A glutamate, set among leucines and other acidic residues on a helical stretch, marks the site addressed here on the HI1506-related protein from Thermodesulfobacteriota. The starting design, a 92-residue minibinder, lays its β-sheet against these helices and the preceding loop.

Target: MIKITSKKAGFRRCGIAHPTTATEYPDGKFTEKQLKQLQAEPMLVIEVIAGEPDTGDDAKVSTAKELIALIEQAETVEELNALLPEGEKRTTVLEAYKKRGEDLTTAAE

Starting binder: SSIERAARITVRTVRIMREMGFSEVNKIILRFRIRGRNLRIYILVYPDGAVTVFVVDRSGNVRKLRASPSESDESLRRRIIEAIREVLAASQ

This is the structural model for those sequences.
Amino acid sequence: MIKITSKKAGFRRCGIAHPTTATEYPDGKFTEKQLKQLQAEPMLVIEVIAGEPDTGDDAKVSTAKELIALIEQAETVEELNALLPEGEKRTTVLEAYKKRGEDLTTAAE
Amino acid sequence: SSIERAARITVRTVRIMREMGFSEVNKIILRFRIRGRNLRIYILVYPDGAVTVFVVDRSGNVRKLRASPSESDESLRRRIIEAIREVLAASQ
């Protein structure tokens, strides 16, 4: 299962309008060429879902604990910045992000 | 097994991302449900083809691995399998 979200309302790719809310597609919906095009598109967030179906809303969103753990493992500012979700508002996540950025800057000196 | 399948999907995704030839770091997040547990695999592909893979559960148990552009798909797959096993073992 492939989950696609557009950063911009009304954005179209591969003949499909991608809404700003996530839409789930079966694995066979797209050819390999189309998947490559979709994965290259900067306006789309693509999640590939495999295994047992996910039934909980909680499973659709990264927890603060998940993000903090990733942030604390970042070894470069480039890696750290790539890990932070766009528009992240959770104070505990933002505090971890700022602290890690400071630590990485200090270590680089 | 579901672990082996998740690792194969992750390696295939890395291969596809490398073929796209991004000029900046590109991120894809894969979601897996394995043995009743939700895992996320974050894939970062760098412009030089190097890759960082994070395996993380909802509680923040994480394993990180870095692979050079020259690491074989088989070697990377084995390392991802071990990372998944380690996160699952930490998630009692």

All structures and changes in binding are computational predictions, with no laboratory measurement behind them. Each design makes replacements in the running best binder and is compared with it; only favorable sets are carried forward.

## Design 1

V25I/Y46K is predicted to be neutral. The larger isoleucine extends binder position 25 from target E78 to E79 and A82. Lysine, however, loses the tyrosine's hydrogen bond to target E79 and only grazes E78, so gains and losses may cancel.

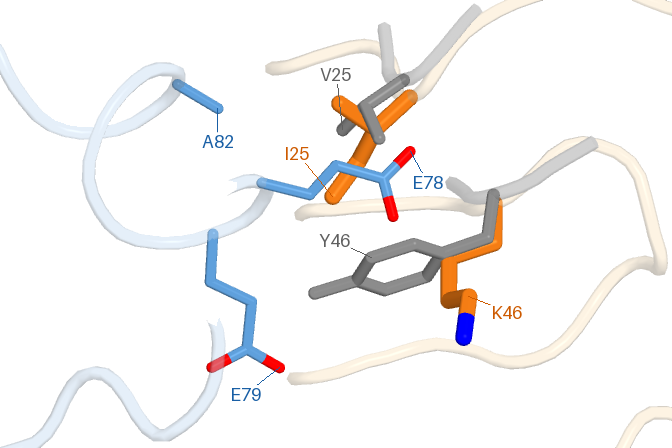
V25I/Y46K near target E78, E79 and A82, with old side chains gray, new ones orange and target residues blue. Dashes in these pictures mark polar contacts in a single prediction; only those that persist from model to model count as bonds in the text.

## Design 2

M20L/V53I also leaves predicted binding essentially unchanged. On the binder's first helix, leucine preserves methionine's packing against target K36 and A40 and adds Q39. Position 53, in the third strand, makes no lasting contact with either side chain.

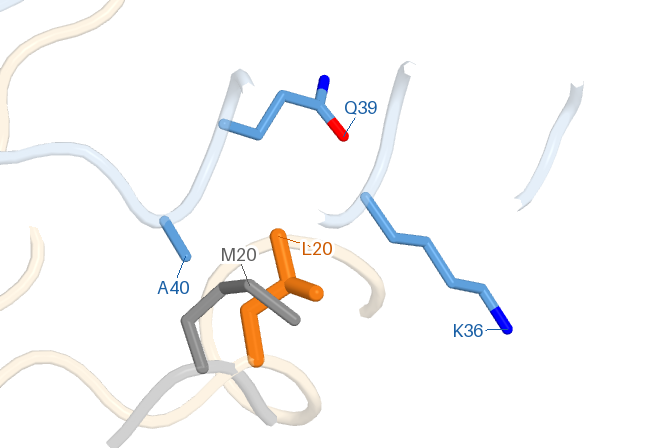
M20L beside target K36, Q39 and A40.

## Design 3

F22Q/G36Q/L44F is computed to be unfavorable. In the binder's loops, Q22 loses phenylalanine's packing on target A40, and position 36 remains unengaged. Second-strand F44 adds target L83 to the existing A82 contact, but the extra packing does not rescue the set.

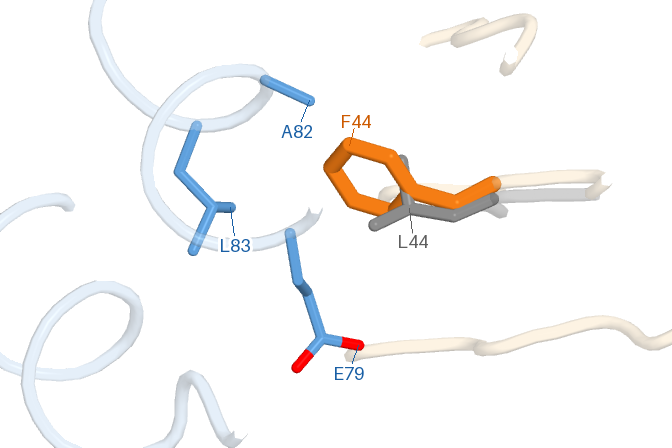
L44F with target E79, A82 and L83.

## Design 4

For R31E/Y46F, the prediction is neutral. Charge reversal in the binder's first strand removes salt bridges to target E47 and D54, while F46, lacking a hydroxyl, packs against target E79 without a hydrogen bond. These polar contacts appear dispensable here.

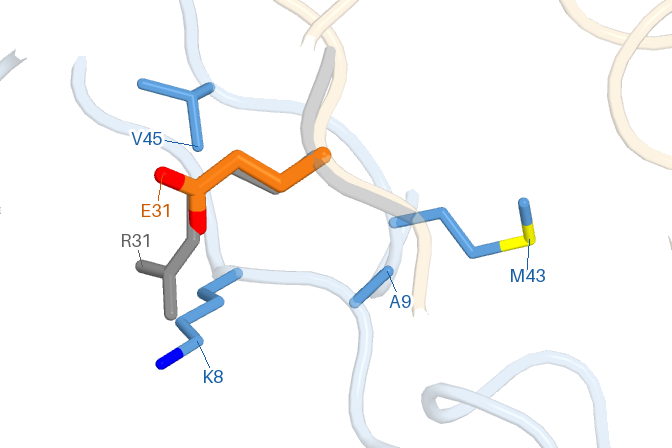
R31E, with the old binder superimposed on the new pose, and target K8, A9, M43 and V45.

## Design 5

V25I/S59E/R66L is computed to be favorable and becomes the running best. Binder loop residue E59 forms a salt bridge with target K65, which serine only brushed. Binder I25 still rests on target E78, and fourth-strand L66 gives up a marginal contact with target E79. The new charge pair may help, although its effect is not isolated.

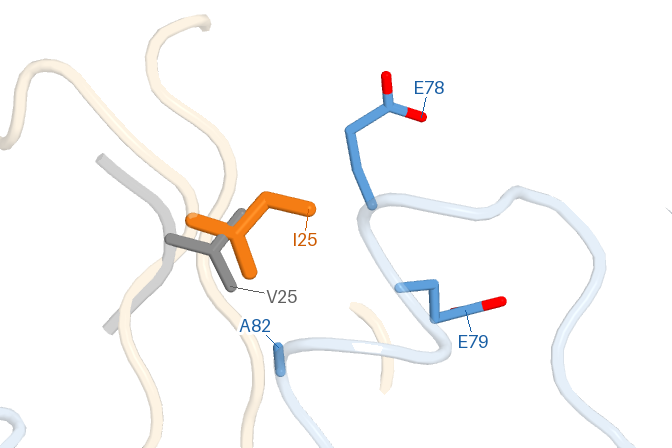
V25I beside target E78, E79 and A82.

## Design 6

K27E/R31K/F54H is predicted to be strongly deleterious. Binder K31 largely reproduces arginine's contacts, but E27 loses the hydrogen bond to the backbone of target A82. Third-strand H54 retains target L70 while releasing Q73 and L83, suggesting that a smaller, polar ring covers this largely nonpolar patch poorly.

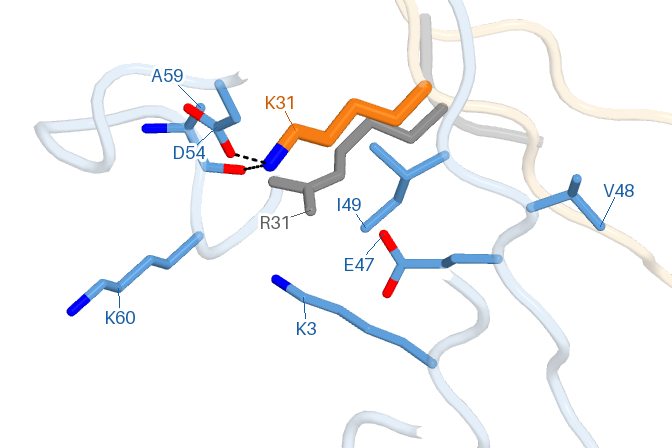
R31K among target K3, I49, D54 and A59.

## Design 7

The computed effect of I25P/E74R is unfavorable. Proline still lies against target E78, and position 74, on the binder's second helix, stays out of the interface. The contacts do not explain the decline.

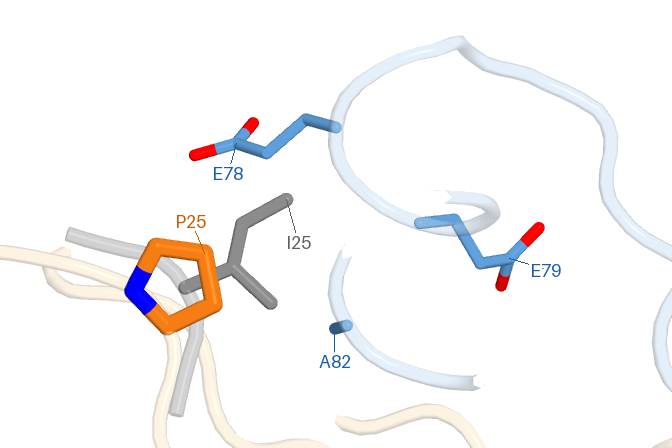
I25P near target E78, E79 and A82.

## Design 8

I28T/E59G/K64N is computed to be highly unfavorable. Beforehand, binder I28 packs against target Q39, binder E59 pairs with target K65, and binder K64 engages target E79 and the Q73 backbone. The new complex cannot be modelled reliably, so lost charge pairing is only a possible cause.

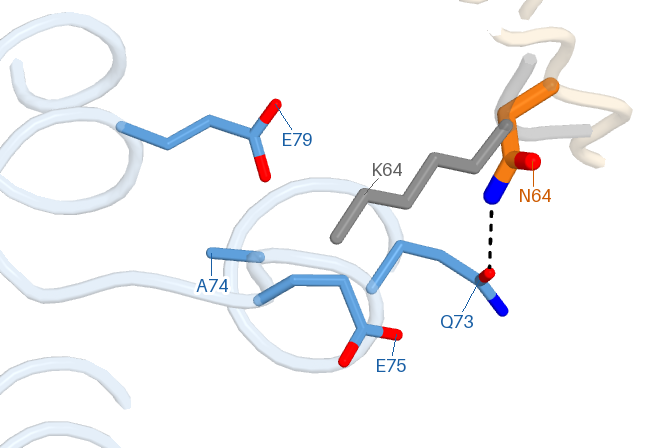
K64N with target Q73, E75 and E79.

## Design 9

L44A/D57L/R58Y is predicted to be deleterious. The binder docks differently, with A44 lacking leucine's packing on target E79 and L83, and L57 losing a faint contact with target E66. Binder Y58 retains none of arginine's hydrogen bonds to target D58, V61 and T63, which may have helped position the loop.

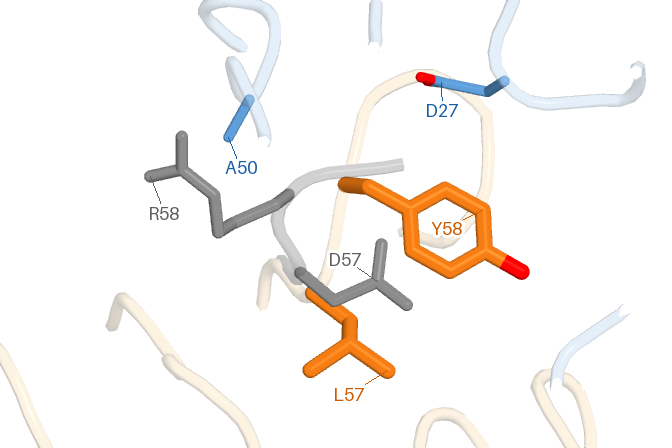
R58Y/D57L, with the old binder superimposed on the new pose, and target D27 and A50.

## Design 10

With I9M/M20R/K64T, the computed change is unfavorable. The binder reorients so that its first helix occupies the site: M9 meets target E79, A82 and L83, and R20 leaves target K36 and A40 for E66. Fourth-strand T64 loses lysine's bonds to target Q73 and E79, and the new contacts apparently fail to compensate.

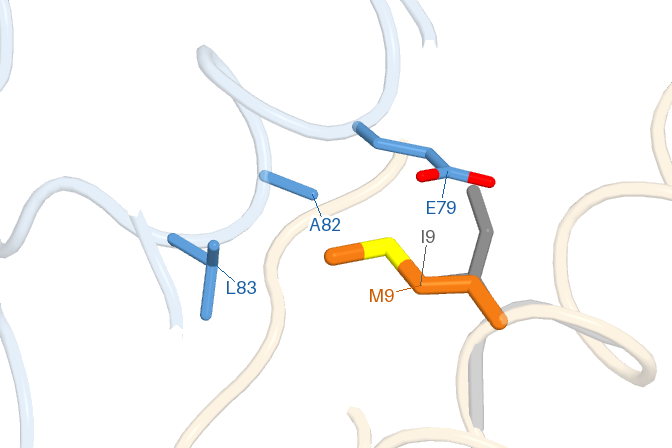
I9M, with the old binder superimposed on the new pose, and target E79, A82 and L83.

## Design 11

M20Y/N38V/K64H is predicted to be severely deleterious. Binder Y20 keeps target A40 but loses K36, and binder position 38 stays peripheral. Histidine exchanges lysine's salt bridge to target E79 for a hydrogen bond and misses the Q73 backbone. Position 64 may therefore need a long, positive side chain.

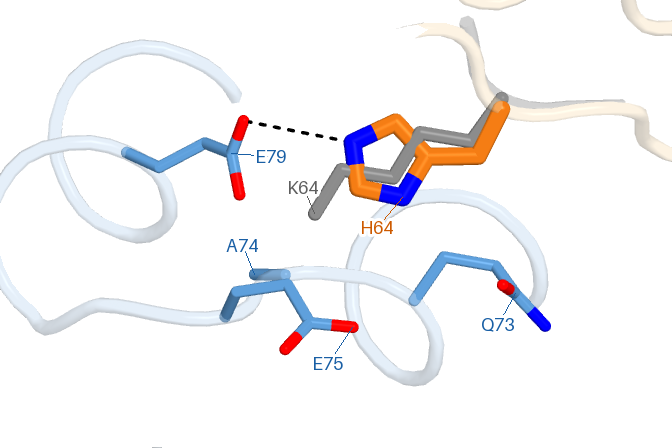
K64H near target Q73, E75 and E79.

## Design 12

I25V/E59D/V62I is computed to be neutral. In a shifted pose, binder V25 adds contact with target A82, and fourth-strand I62 with target L70. The shorter D59 no longer bridges to target K65, so that bridge is either inessential or offset by the added packing.

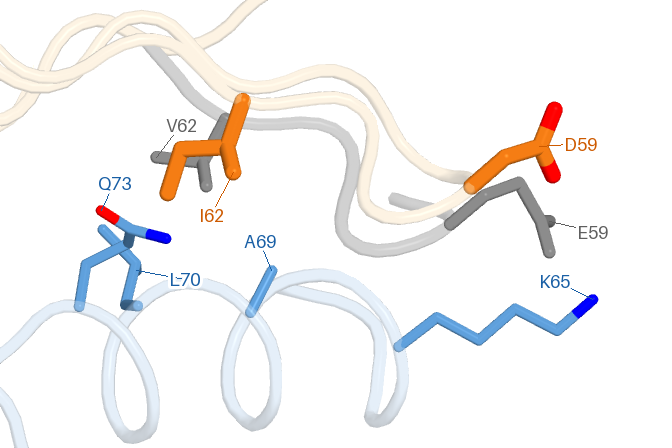
V62I/E59D with target K65, A69, L70 and Q73.

## Design 13

A strongly deleterious effect is predicted for R12E/Y42K/R58A. The pose shifts, though binder position 12 remains unengaged and K42 preserves tyrosine's contacts with target S62 and L70. Binder A58 keeps its backbone bond to target T63 but loses those to D58 and V61, plausibly loosening the loop.

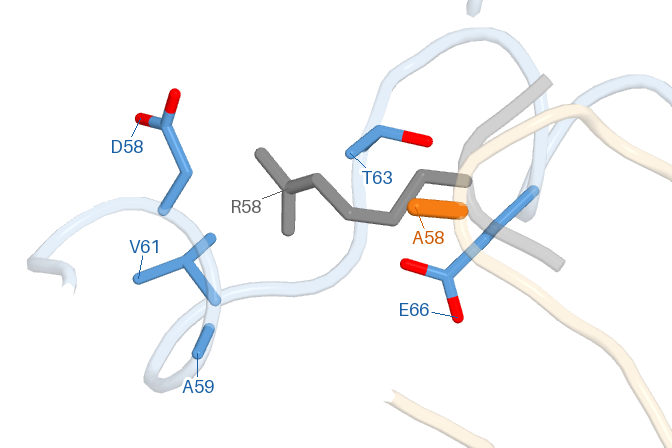
R58A beside target D58, V61 and T63.

## Design 14

I28M/R37V is predicted to be beneficial, and both replacements enter the running best. First-strand M28 touches target Q39 as isoleucine did, while second-strand position 37 has no stable partner before or after. Binder L44 regains target A82, but the contacts offer little further explanation.

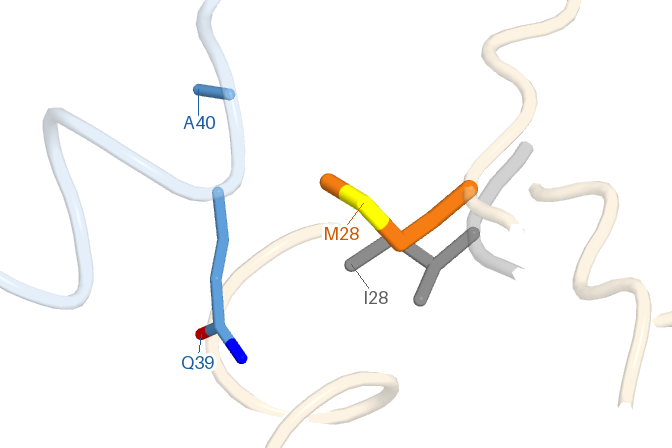
I28M near target Q39 and A40.

## Design 15

R33D/R58D is computed to be unfavorable. First-strand D33 loses arginine's packing on target E52. At binder position 58, aspartate keeps target T63 but loses the bond to the target D58 backbone and sits near target E66, where repulsion is likely.

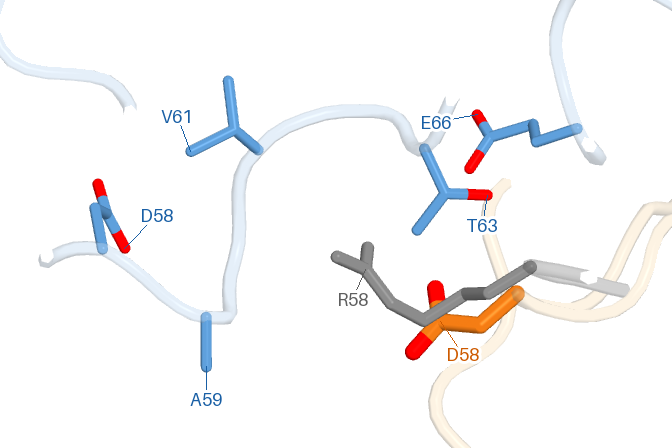
R58D with target D58, T63 and E66.

## Design 16

The prediction for R12A/R40Y is deleterious. Binder position 12 loses only a glancing contact with target E32. As the pose shifts, second-strand Y40 still bonds to the target A59 backbone but forfeits hydrogen bonds to K60 and S62 and the salt bridge to E66. Tyrosine probably cannot match arginine's charge and multiple donors.

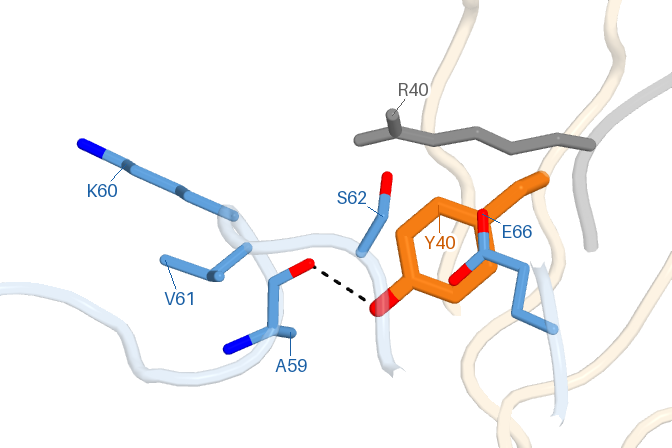
R40Y among target A59, K60, S62 and E66.

## Design 17

Y46K/T52R is computed to be favorable and is carried forward. Both original residues, on adjacent binder strands, hydrogen-bond to target E79. In a shifted pose, both replacements form salt bridges with it, and binder R52 also pairs with target E75. Y46K belonged to a neutral set in design 1, so any benefit from lysine presumably depends on R52 or other intervening changes.

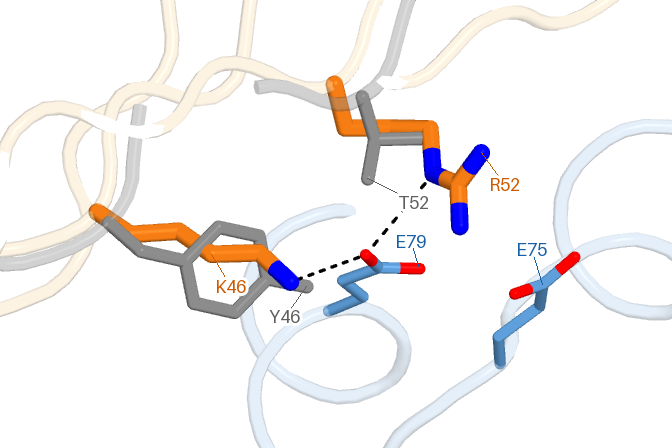
T52R/Y46K with target E75 and E79.

## Design 18

E24R/L66R/E82R is predicted to be deleterious. Binder positions 24 and 82 remain outside the interface, while R66 gains a salt bridge to target E75. The pose shifts, and binder K64 loses packing and a hydrogen bond with target Q73, perhaps because the added cation competes for the same patch.

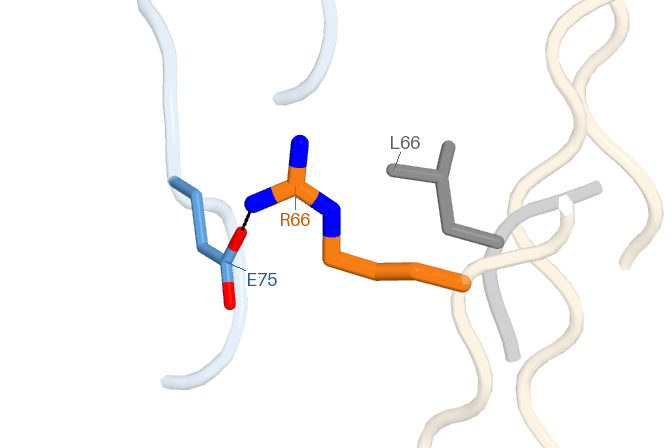
L66R beside target E75.

## What the predictions favor

Design 17 is the overall best, carrying V25I/I28M/R37V/Y46K/T52R/S59E/R66L, and its confidently modelled interface is predicted to be far more favorable than the starting one.

Final binder: SSIERAARITVRTVRIMREMGFSEINKMILRFRIRGVNLRIYILVKPDGAVRVFVVDREGNVRKLLASPSESDESLRRRIIEAIREVLAASQ

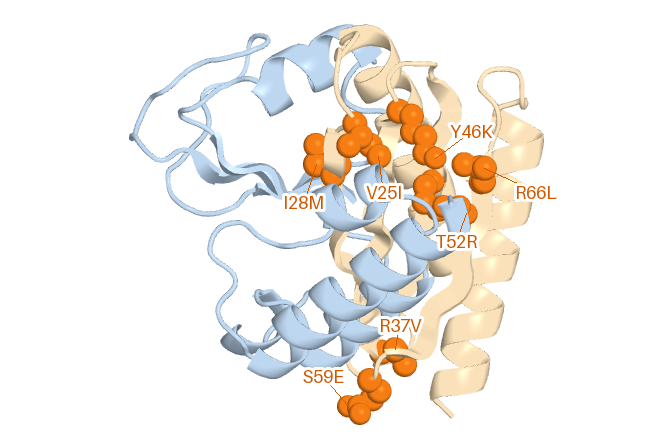
The final complex, with the target pale blue, the binder pale orange and side chains that differ from the start as orange spheres.

The predictions favor a sheet with a nonpolar center and long, positive side chains around it, although no replacement is tested alone. Binder Y42, L44, F54 and V56 cover the patch around target L70 and L83. On one side, binder K46, R52 and K64 meet the acidic target pair E75 and E79. On the other, binder R40 and R58 hydrogen-bond to the target loop, with R40 also pairing with target E66. Glutamate at binder position 59 suits target K65 but may be optional.

Sets that shorten binder K64, replace R40 or R58, or make F54 polar all fare worse in the predictions and are best avoided. Positive charge appears useful where it meets a suitable partner without disturbing existing contacts; simply adding more is not favored.